Changes to an antibody against a tetratricopeptide repeat protein

The target is a tetratricopeptide repeat protein from Micrococcales, and this sequence may be one domain of it: MAGLAQVRLLSRLQGRTLEEVRSTAAAEPSNLDAQLAVADLDVSGGHVEDAFDRLLSIFPRLDAEGKAATRARLLELFEIVGTTDPRVNKARARLTGLLY

The starting antibody, heavy and light variable chains, each numbered sequentially along the chain shown: VH: QVQLVQSGAEVKKPGSSVKVSCKASGGTSDVNFISWVRQAPGQGLEWMGWINLNEGKANYAQKFQGRVIITADESSNTAYMELNSLKSEDTAVYYCAKFLLEPIEDGLVYLLTGLDIWGQGTMVTVSS VL: DIVLTQTPLSLPVSLGDQASISCRSSQSLLRSDGNTFLHWYLQKPGQSPKLLIYKVSNRYSGVPDRFSGSGSGTDFTLKISRVEAEDLGVYFCSQLGRGIGTTFGAGTKLELK

The two are predicted to dock like this:
């Protein structure tokens, strides 16, 4: 499960430069695909809390489709980081509160 | 199963403050939200606020905004409710309670549903 | 703000009777995701409230099947098919709203005639 999630993360970044991903996200704060891509980079680089904070911060302002996509990505990133990790536990609790 | 154990009964004078503790024990929790509910003698249930023990963030019912401080100590799984500027009308049993978690099919996300585990209650009497 | 109105406020019964308690909401409780966070509690004298029914119709663990919940939108009902002595007490409906805020009905006292 964590292995498959890791492969999917690497596949999503394929064909894009780190510079391109970060630049797009900075220029387009409302571009969800770009924000999700930066979160992928942050997790792959060990900046786990930054990734979770990024996605959870934008979550309340997303439409229904954006919320579904962001929730799905967060769950995948939780699996990559580990379901017993304290940082995952905190992010999960924050996400739970945002679903209401 | 989780248990919630509250601090003992208190008698207070008007204008003073009370701080009630609620210690959670007996379980592992990924998500831990504690709600505070009070009940005046012979009356119904009144929600005061909640806290996310994992994050330490509290939210308050509008009626109590400015008088209630809800805090948490994650290391001891303990929530606290402090009510300031006590009046005789604040005489009540104060309960803490946790939410029943319902896992949803898309993985690790839980929904909060009803308040399934309640503390034993703490009687706070405010009299001159 | 959502107001929950319970009727009746007092329900005198004989043991073995069927009992029915209504909870009406000032606004629809149906969420866009299809959930309805309407719950029922029983408080026996001198005890903490106990969860009976969550999300309209789901019995909490250990709750006898003589208890059932139903309803949708704004109108909800708790039924007890055959009242037993241990069922006496005050029943509360509640709803869980935005920001995890909770609203309670005023309660219905189930008591012997």
């Amino acid at each position: 499960m964590a292995g498959l999630a890791q492969v999917r993360l690497l596949s999503r970044l394929q064909g894009r430069t780190l510079e391109e991903v970060r630049s797009t996200a900075a220029a387009e704060p409302s571009n969800l695909d770009a924000q999700l891509a930066v979160a992928d980079l942050d997790v792959s680089g060990g900046h786990v809390e930054d990734a979770f904070d990024r996605l959870l911060s934008i979550f309340p302002r997303l439409d229904a489709e954006g919320k579904a996509a962001t929730r799905a990505r967060l769950l995948e990133l939780f699996e990559i980081v580990g379901t017993t990790d304290p940082r995952v536990n905190k992010a999960r609790a924050r996400l739970t509160g945002l679903l209401y | 199963q989780v248990q919630l154990v509250q601090s003992g009964a208190e008698v207070k004078k008007p204008g003073s403050s009370v701080k009630v503790s609620c210690k959670a024990s007996g379980g592992t929790s990924d998500v831990n939200f504690i709600s505070w509910v009070r009940q005046a003698p012979g009356q119904g249930l009144e929600w005061m606020g909640w806290i996310n023990l994992n994050e330490g963030k509290a939210n308050y019912a509008q009626k109590f905004q400015g008088r209630v401080i809800i805090t948490a100590d994650e290391s001891s799984n303990t929530a606290y409710m402090e009510l300031n500027s006590l009046k005789s009308e604040d005489t009540a049993v104060y309960y803490c309670a946790k939410f029943l978690l319902e896992p949803i099919e898309d993985g690790l996300v839980y929904l909060l549903t009803g308040l399934d585990i309640w503390g034993q209650g703490t009687m706070v009497t405010v009299s001159s | 703000d959502i107001v929950l109105t319970q009727t009746p406020l007092s329900l005198p019964v004989s043991l073995g009777d069927q009992a029915s308690i209504s909870c009406r909401s000032s606004q629809s409780l149906l969420r866009s995701d299809g959930n309805t966070f309407l719950h029922w509690y029983l408080q026996k004298p001198g005890q903490s409230p106990k969860l009976l029914i969550y999300k309209v119709s789901n019995r909490y663990s250990g709750v006898p099947d003589r208890f059932s919940g139903s309803g949708s939108g704004t109108d909800f009902t708790l039924k007890i098919s055959r009242v037993e002595a241990e069922d006496l007490g005050v029943y509360f409906c509640s709803q869980l709203g935005r920001g995890i805020g909770t609203t309670f009905g005023a309660g219905t006292k189930l008591e012997l005639k």

The structures and the outcomes described here are all computed predictions; none of them has been measured.

What happens if two neighbouring leucines in CDR-H3 both become beta-branched, as heavy-chain L111V/L112I? The variant is predicted to bind more weakly than the parent sequence, meaning the best design so far, so the parent stays. In the parent, heavy-chain L112 packs against target T96 and Y100, and its backbone hydrogen-bonds to Y100, while L111 only grazes target L99 and Y100. For V111 and I112 the model gives no placement firm enough to read contacts from. Valine is smaller than leucine, which may cost some cover at the edge, but the pair can't be split here.

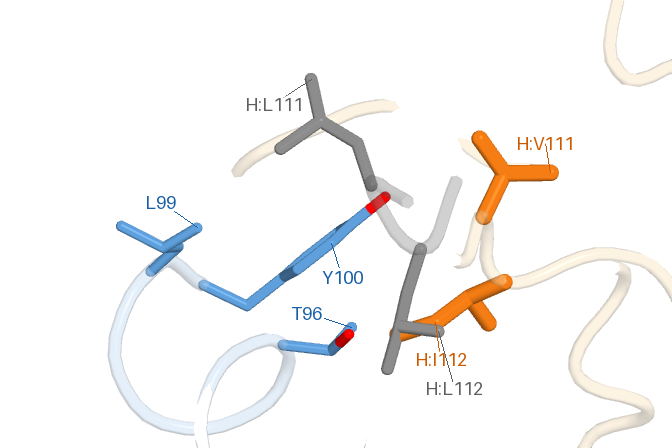
Heavy-chain L111V/L112I beside target T96, L99 and Y100, with the old side chains in gray, the new ones in orange and the target's residues in blue. Throughout, dashed lines are the polar contacts of just the one model drawn; the description keeps to bonds found in a majority of the models.

Suppose only position 112 changes, and it takes an aromatic ring: heavy-chain L112Y. Does the ring find a partner in target Y100? This change is expected to reduce affinity by a large margin, and the parent sequence is kept. Leucine's packing on target T96 and Y100 can't be traced in the variant, because Y112 has no reliable position. Tyrosine is larger than leucine and carries a polar hydroxyl, so it is probably a poor fit for a space that leucine fills.

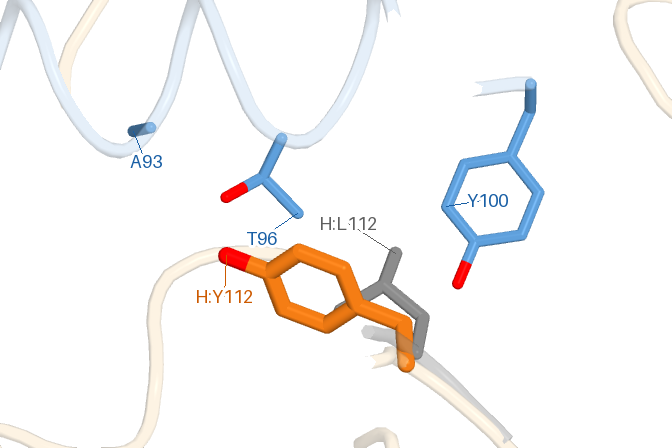
Heavy-chain L112Y, with the variant laid onto the parent's pose, near target A93, T96 and Y100.

In CDR-H1, heavy-chain F33 lies against target A93, T96 and G97, a stretch of small side chains on a helix. Could a flexible methionine do the same work, as F33M? It comes out behind in the prediction, so F33 remains. The model doesn't place M33 with confidence, and no replacement contacts can be named. Methionine is also greasy, but it has no flat ring, and the ring may be what suits this surface of small residues.

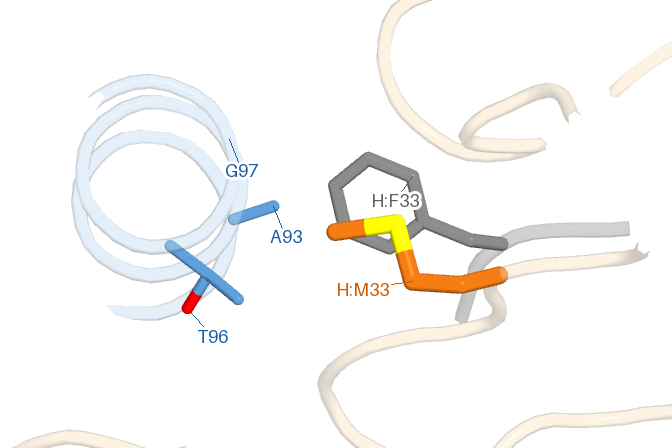
Heavy-chain F33M beside target A93, T96 and G97.

What if a charge is removed in CDR-H2 and another is added in CDR-H3, as heavy-chain E55I/Y110D? The variant underperforms in silico, and neither change is carried forward. In the parent sequence, E55 packs on target R94 and Y110 packs on target R92. Neither I55 nor D110 has a dependable placement. Isoleucine gives up a negative charge that sat beside an arginine, a plausible loss, though D110 brings a negative charge close to another arginine and the two effects can't be told apart.

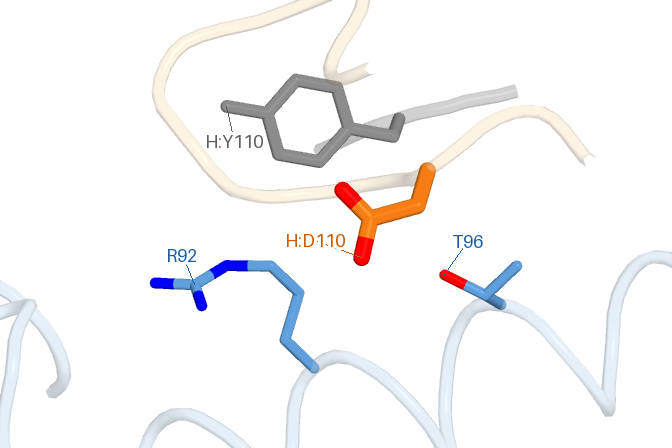
Heavy-chain Y110D beside target R92 and T96.

Now a change of charge at the rim: heavy-chain D30R in CDR-H1, joined by light-chain G97S in CDR-L3. Does a longer, positive side chain help? The prediction shows no real difference, and the parent sequence stays in place. D30 only brushed target N89, whereas R30 hydrogen-bonds to it. Yet R30 also lies near target R92, a like charge, which may offset the gain. Light-chain S97 grazes target Y100 just as G97 did. Elsewhere, heavy-chain W50 now packs on Y100, but light-chain F37 and I100 no longer do, and the backbone hydrogen bond from heavy-chain L112 is gone.

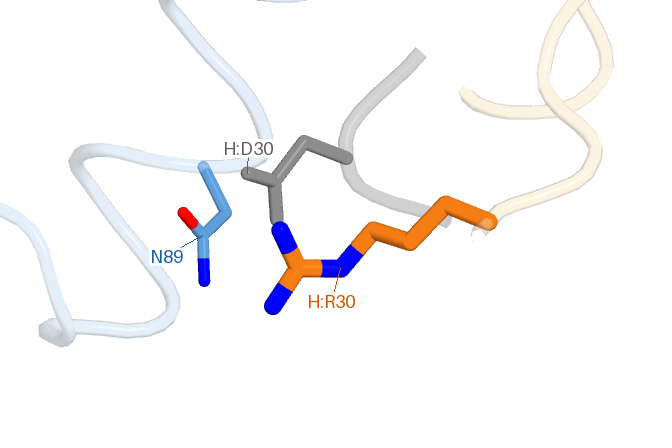
Heavy-chain D30R near target N89, with the old binder laid onto the new pose.

Would methionine serve in place of leucine deeper in CDR-H3, with an acid added in CDR-L3, as heavy-chain L108M/light-chain G97D? This pair is predicted to diminish binding, and the parent is unchanged. L108 packs on target L75 and E79, and its backbone hydrogen-bonds to target R92. For M108 and D97 no trustworthy contacts are available. An aspartate beside the ring of target Y100 puts a charge where glycine had none, which may be unwelcome, but the methionine could equally be at fault.

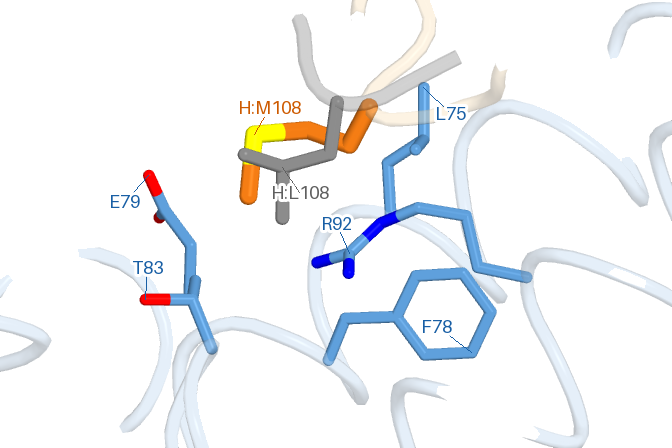
Heavy-chain L108M beside target L75, F78, E79, T83 and R92.

Can big aromatic side chains claim more surface where small ones sit? Take heavy-chain N52W in CDR-H2 with G107F in CDR-H3. The variant comes out behind in the prediction, and both changes are dropped. N52 merely skims target A93 and R94, and G107 has no lasting contact with the target. The model can't settle where W52 and F107 go. Both are far larger than what they replace, so crowding is a reasonable suspicion, with no way to say which one matters more.

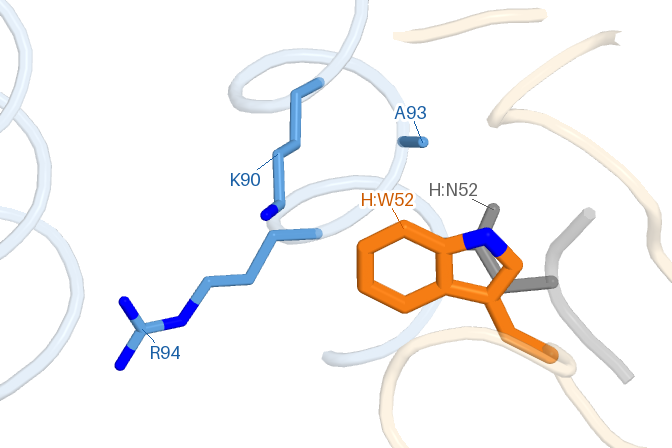
Heavy-chain N52W beside target K90, A93 and R94.

Return to the two leucines, this time with a longer, unbranched partner: heavy-chain L111M/L112I. Does methionine at 111 change the picture that valine gave? The variant is predicted to bind about as tightly as the parent sequence, which is therefore kept. M111 packs on target Y100, where L111 only skimmed it. I112 still packs on T96 and Y100 but loses the backbone hydrogen bond to Y100. The backbone of heavy-chain G107 gains one to target R92, while light-chain L96 lets go of Y100. With I112 present both times, methionine at 111 fares better than valine, perhaps because it is longer.

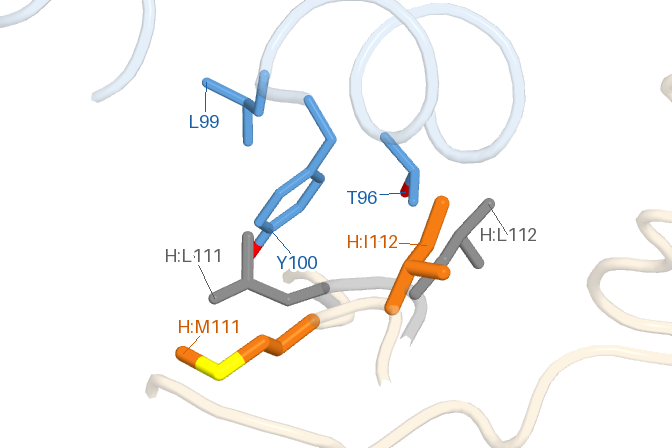
Heavy-chain L111M/L112I beside target T96, L99 and Y100.

What does a phenylalanine do at the tip of CDR-H2, paired with a serine in CDR-L3: heavy-chain N54F/light-chain G99S? It is predicted to bind far more tightly, and both changes enter the new parent sequence. N54 packed on target A93 alone; F54 covers A93 and also K90. Light-chain G99 barely met target Y100, while S99 forms a backbone-to-backbone hydrogen bond with it. Heavy-chain V109 now reaches target L95, and light-chain R31 hydrogen-bonds to the backbone of target L99, though heavy-chain F33 loses T96. Phenylalanine's larger greasy surface likely helps, but the credit is shared with S99.

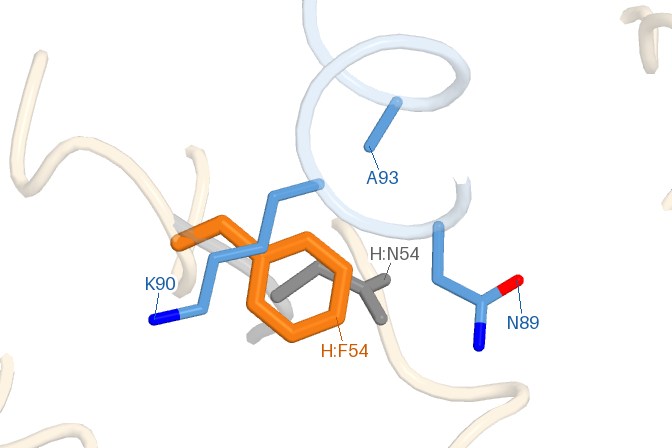
Heavy-chain N54F beside target N89, K90 and A93.

With F54 and S99 in place, how much does the hydroxyl of heavy-chain Y110 matter, and can position 111 take a ring? The variant is Y110F/L111Y. It is expected to reduce affinity greatly, so the parent sequence holds. There, Y110 packs on target R92 and its backbone hydrogen-bonds to target T96, while L111 lightly touches T96, L99 and Y100. Neither new side chain is placed reliably. F110 loses a polar group and Y111 adds both bulk and a polar group; the pair doesn't reveal which costs more.

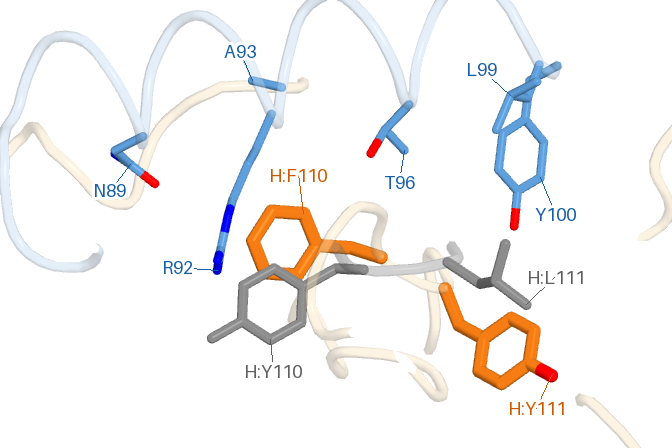
Heavy-chain Y110F/L111Y beside target N89, R92, A93, T96, L99 and Y100.

Heavy-chain E105, in CDR-H3, makes a salt bridge with target R71 and packs on target L75. Will a shorter acid do, if light-chain S99 also becomes arginine, as heavy-chain E105D/light-chain S99R? The variant outperforms the parent sequence in silico, and both changes are carried forward. D105 keeps the salt bridge and the packing, and R99 keeps the backbone-to-backbone hydrogen bond with Y100. A backbone hydrogen bond to target R92 passes from heavy-chain L108 to G107. The acid's charge is preserved, which fits the retained salt bridge, but these contacts don't explain the improvement.

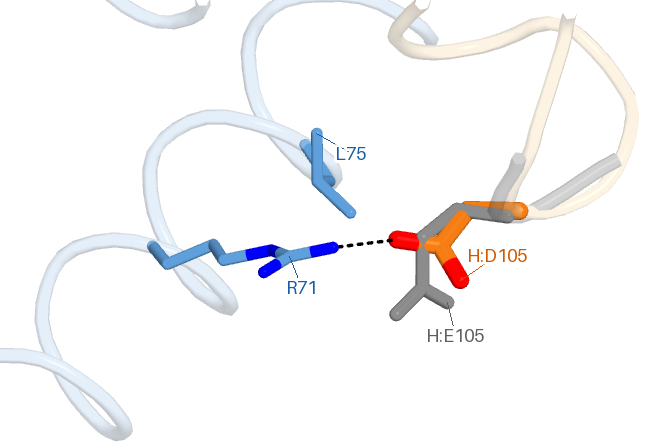
Heavy-chain E105D beside target R71 and L75.

Does the improved parent sequence make room for the largest side chain of all at heavy-chain 112, as L112W? This single change is predicted to boost nothing: binding comes out far weaker, and L112 stays. Leucine there packs on target T96 and Y100, with its backbone hydrogen-bonded to Y100. W112 has no position the model can vouch for. Tryptophan's size is the likely difficulty, in keeping with the result for tyrosine at the same position.

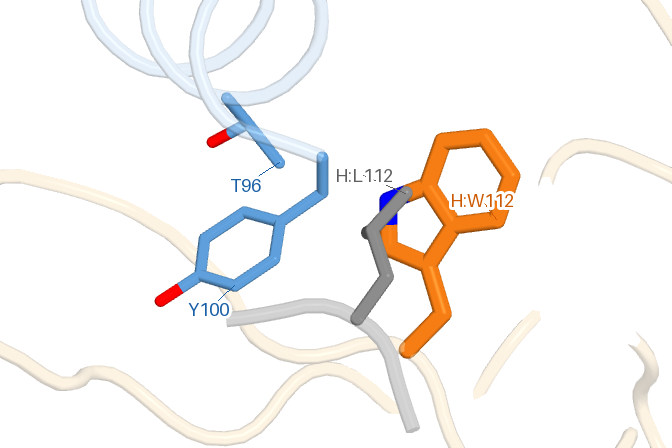
Heavy-chain L112W beside target T96 and Y100.

And next door, is a plain ring acceptable at heavy-chain 111, as L111F alone? The change underperforms in silico by a wide margin, and the parent sequence is retained. The puzzle is that F111 packs on target Y100, whereas L111 only brushes T96, L99 and Y100. The contact gained doesn't explain the loss, and nothing else in the predicted contacts does.

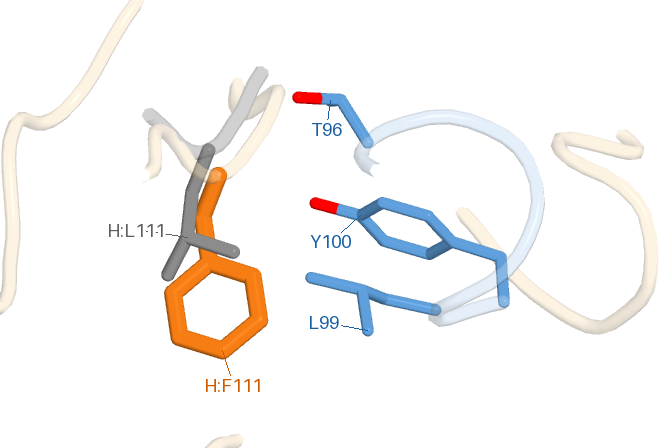
Heavy-chain L111F beside target T96, L99 and Y100.

Two conservative swaps may look harmless: heavy-chain L112I with light-chain R99K. Are they? The pair is expected to reduce affinity strongly, and neither is kept. I112 still packs on target T96 and Y100, but the backbone hydrogen bond to Y100 disappears. K99 holds no lasting contact, where R99 had its backbone-to-backbone bond with Y100. Light-chain R31 also loses its bond to the backbone of L99, and heavy-chain D105 its packing on L75. A new salt bridge from heavy-chain E74 to target K90 doesn't make up for this. Lysine keeps arginine's positive charge, so charge alone is unlikely to be the reason.

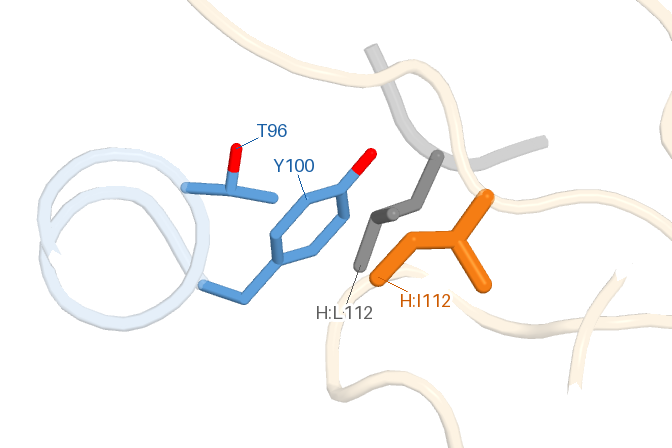
Heavy-chain L112I beside target T96 and Y100.

What if the tip of CDR-H2 goes back to asparagine while CDR-L3 gains an acid, as heavy-chain F54N/light-chain R98E? The variant is predicted to bind much more weakly, and the parent sequence keeps F54 and R98. N54 packs on target A93 but no longer on K90. E98 stays at the fringe, near L99 and Y100, much as R98 did near Y100. Light-chain F37 and R99 lose their contacts with Y100, and R31 loses L99. Less greasy surface at 54 is a likely part of the cost, though E98 may share it.

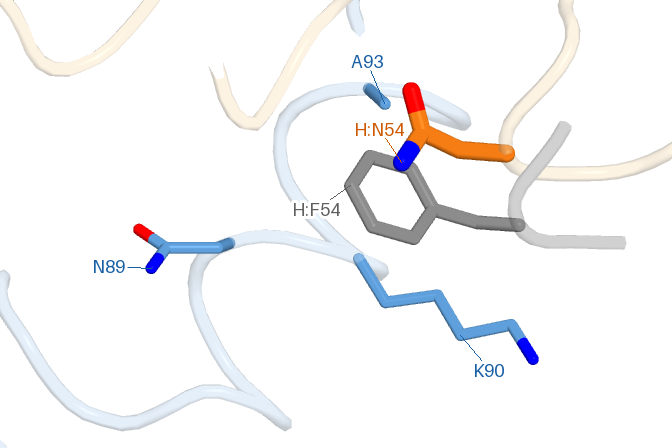
Heavy-chain F54N beside target N89, K90 and A93.

Finally for CDR-H3, does one extra carbon matter at heavy-chain 109, as V109I? The variant comes out ahead in the prediction and becomes the new parent sequence. V109 packs on target L75; I109 packs on L75, L95 and the side of R92. This is a single change, so the gain belongs to it, and isoleucine's slightly larger greasy side chain probably accounts for the wider contact.

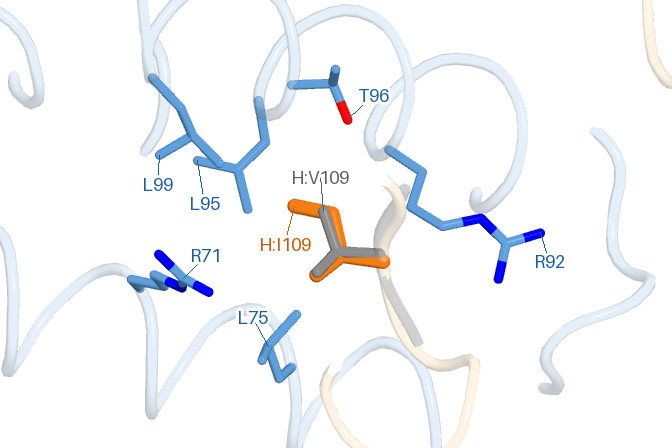
Heavy-chain V109I beside target R71, L75, R92, L95, T96 and L99.

That variant is the best design overall. It carries heavy-chain N54F, E105D and V109I with light-chain G99R, and is predicted to bind far more tightly than the starting antibody: VH: QVQLVQSGAEVKKPGSSVKVSCKASGGTSDVNFISWVRQAPGQGLEWMGWINLFEGKANYAQKFQGRVIITADESSNTAYMELNSLKSEDTAVYYCAKFLLEPIDDGLIYLLTGLDIWGQGTMVTVSS VL: DIVLTQTPLSLPVSLGDQASISCRSSQSLLRSDGNTFLHWYLQKPGQSPKLLIYKVSNRYSGVPDRFSGSGSGTDFTLKISRVEAEDLGVYFCSQLGRRIGTTFGAGTKLELK

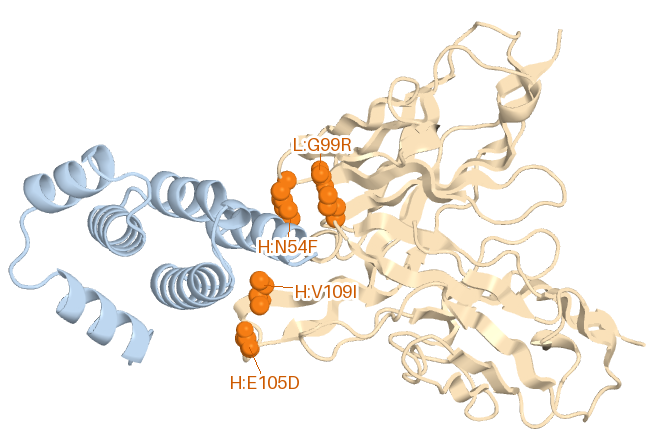
The whole final complex, with the target in pale blue, the binder in pale orange and the side chains that differ from the start shown as orange spheres.

So what does this target want from a binder? The predictions favor a greasy CDR-H3 set against target L75, L95, T96 and Y100. At heavy-chain 109 isoleucine is preferred to valine, on the evidence of a single change. At 112 leucine is favored: tyrosine and tryptophan each fall far behind alone, and isoleucine, tried only in company, never comes out ahead. At 111 leucine is the safe choice, methionine is tolerated beside I112, and phenylalanine is costly by itself. Leucine at 108 and tyrosine at 110 are also favored, less surely, since their replacements came in pairs.

On the helix around target K90 and A93, the predictions favor aromatic side chains: phenylalanine at heavy-chain 33 over methionine, and phenylalanine at 54 over asparagine, the latter seen in both directions but always with a second change. The target's arginines suit acids, with D105 paired to R71 and E55 to R94, while a positive residue at heavy-chain 30, near R92, brings no net gain. In the light chain, F37, L96 and I100 pack on Y100, and R99 meets it through the backbone; arginine there is favored only as part of a pair.

What to avoid, on these predictions, is bulk at heavy-chain 112, rings at 111, and probably large aromatics at 52 and 107. Acids at light-chain 97 and 98 are doubtful too, though neither was tried alone.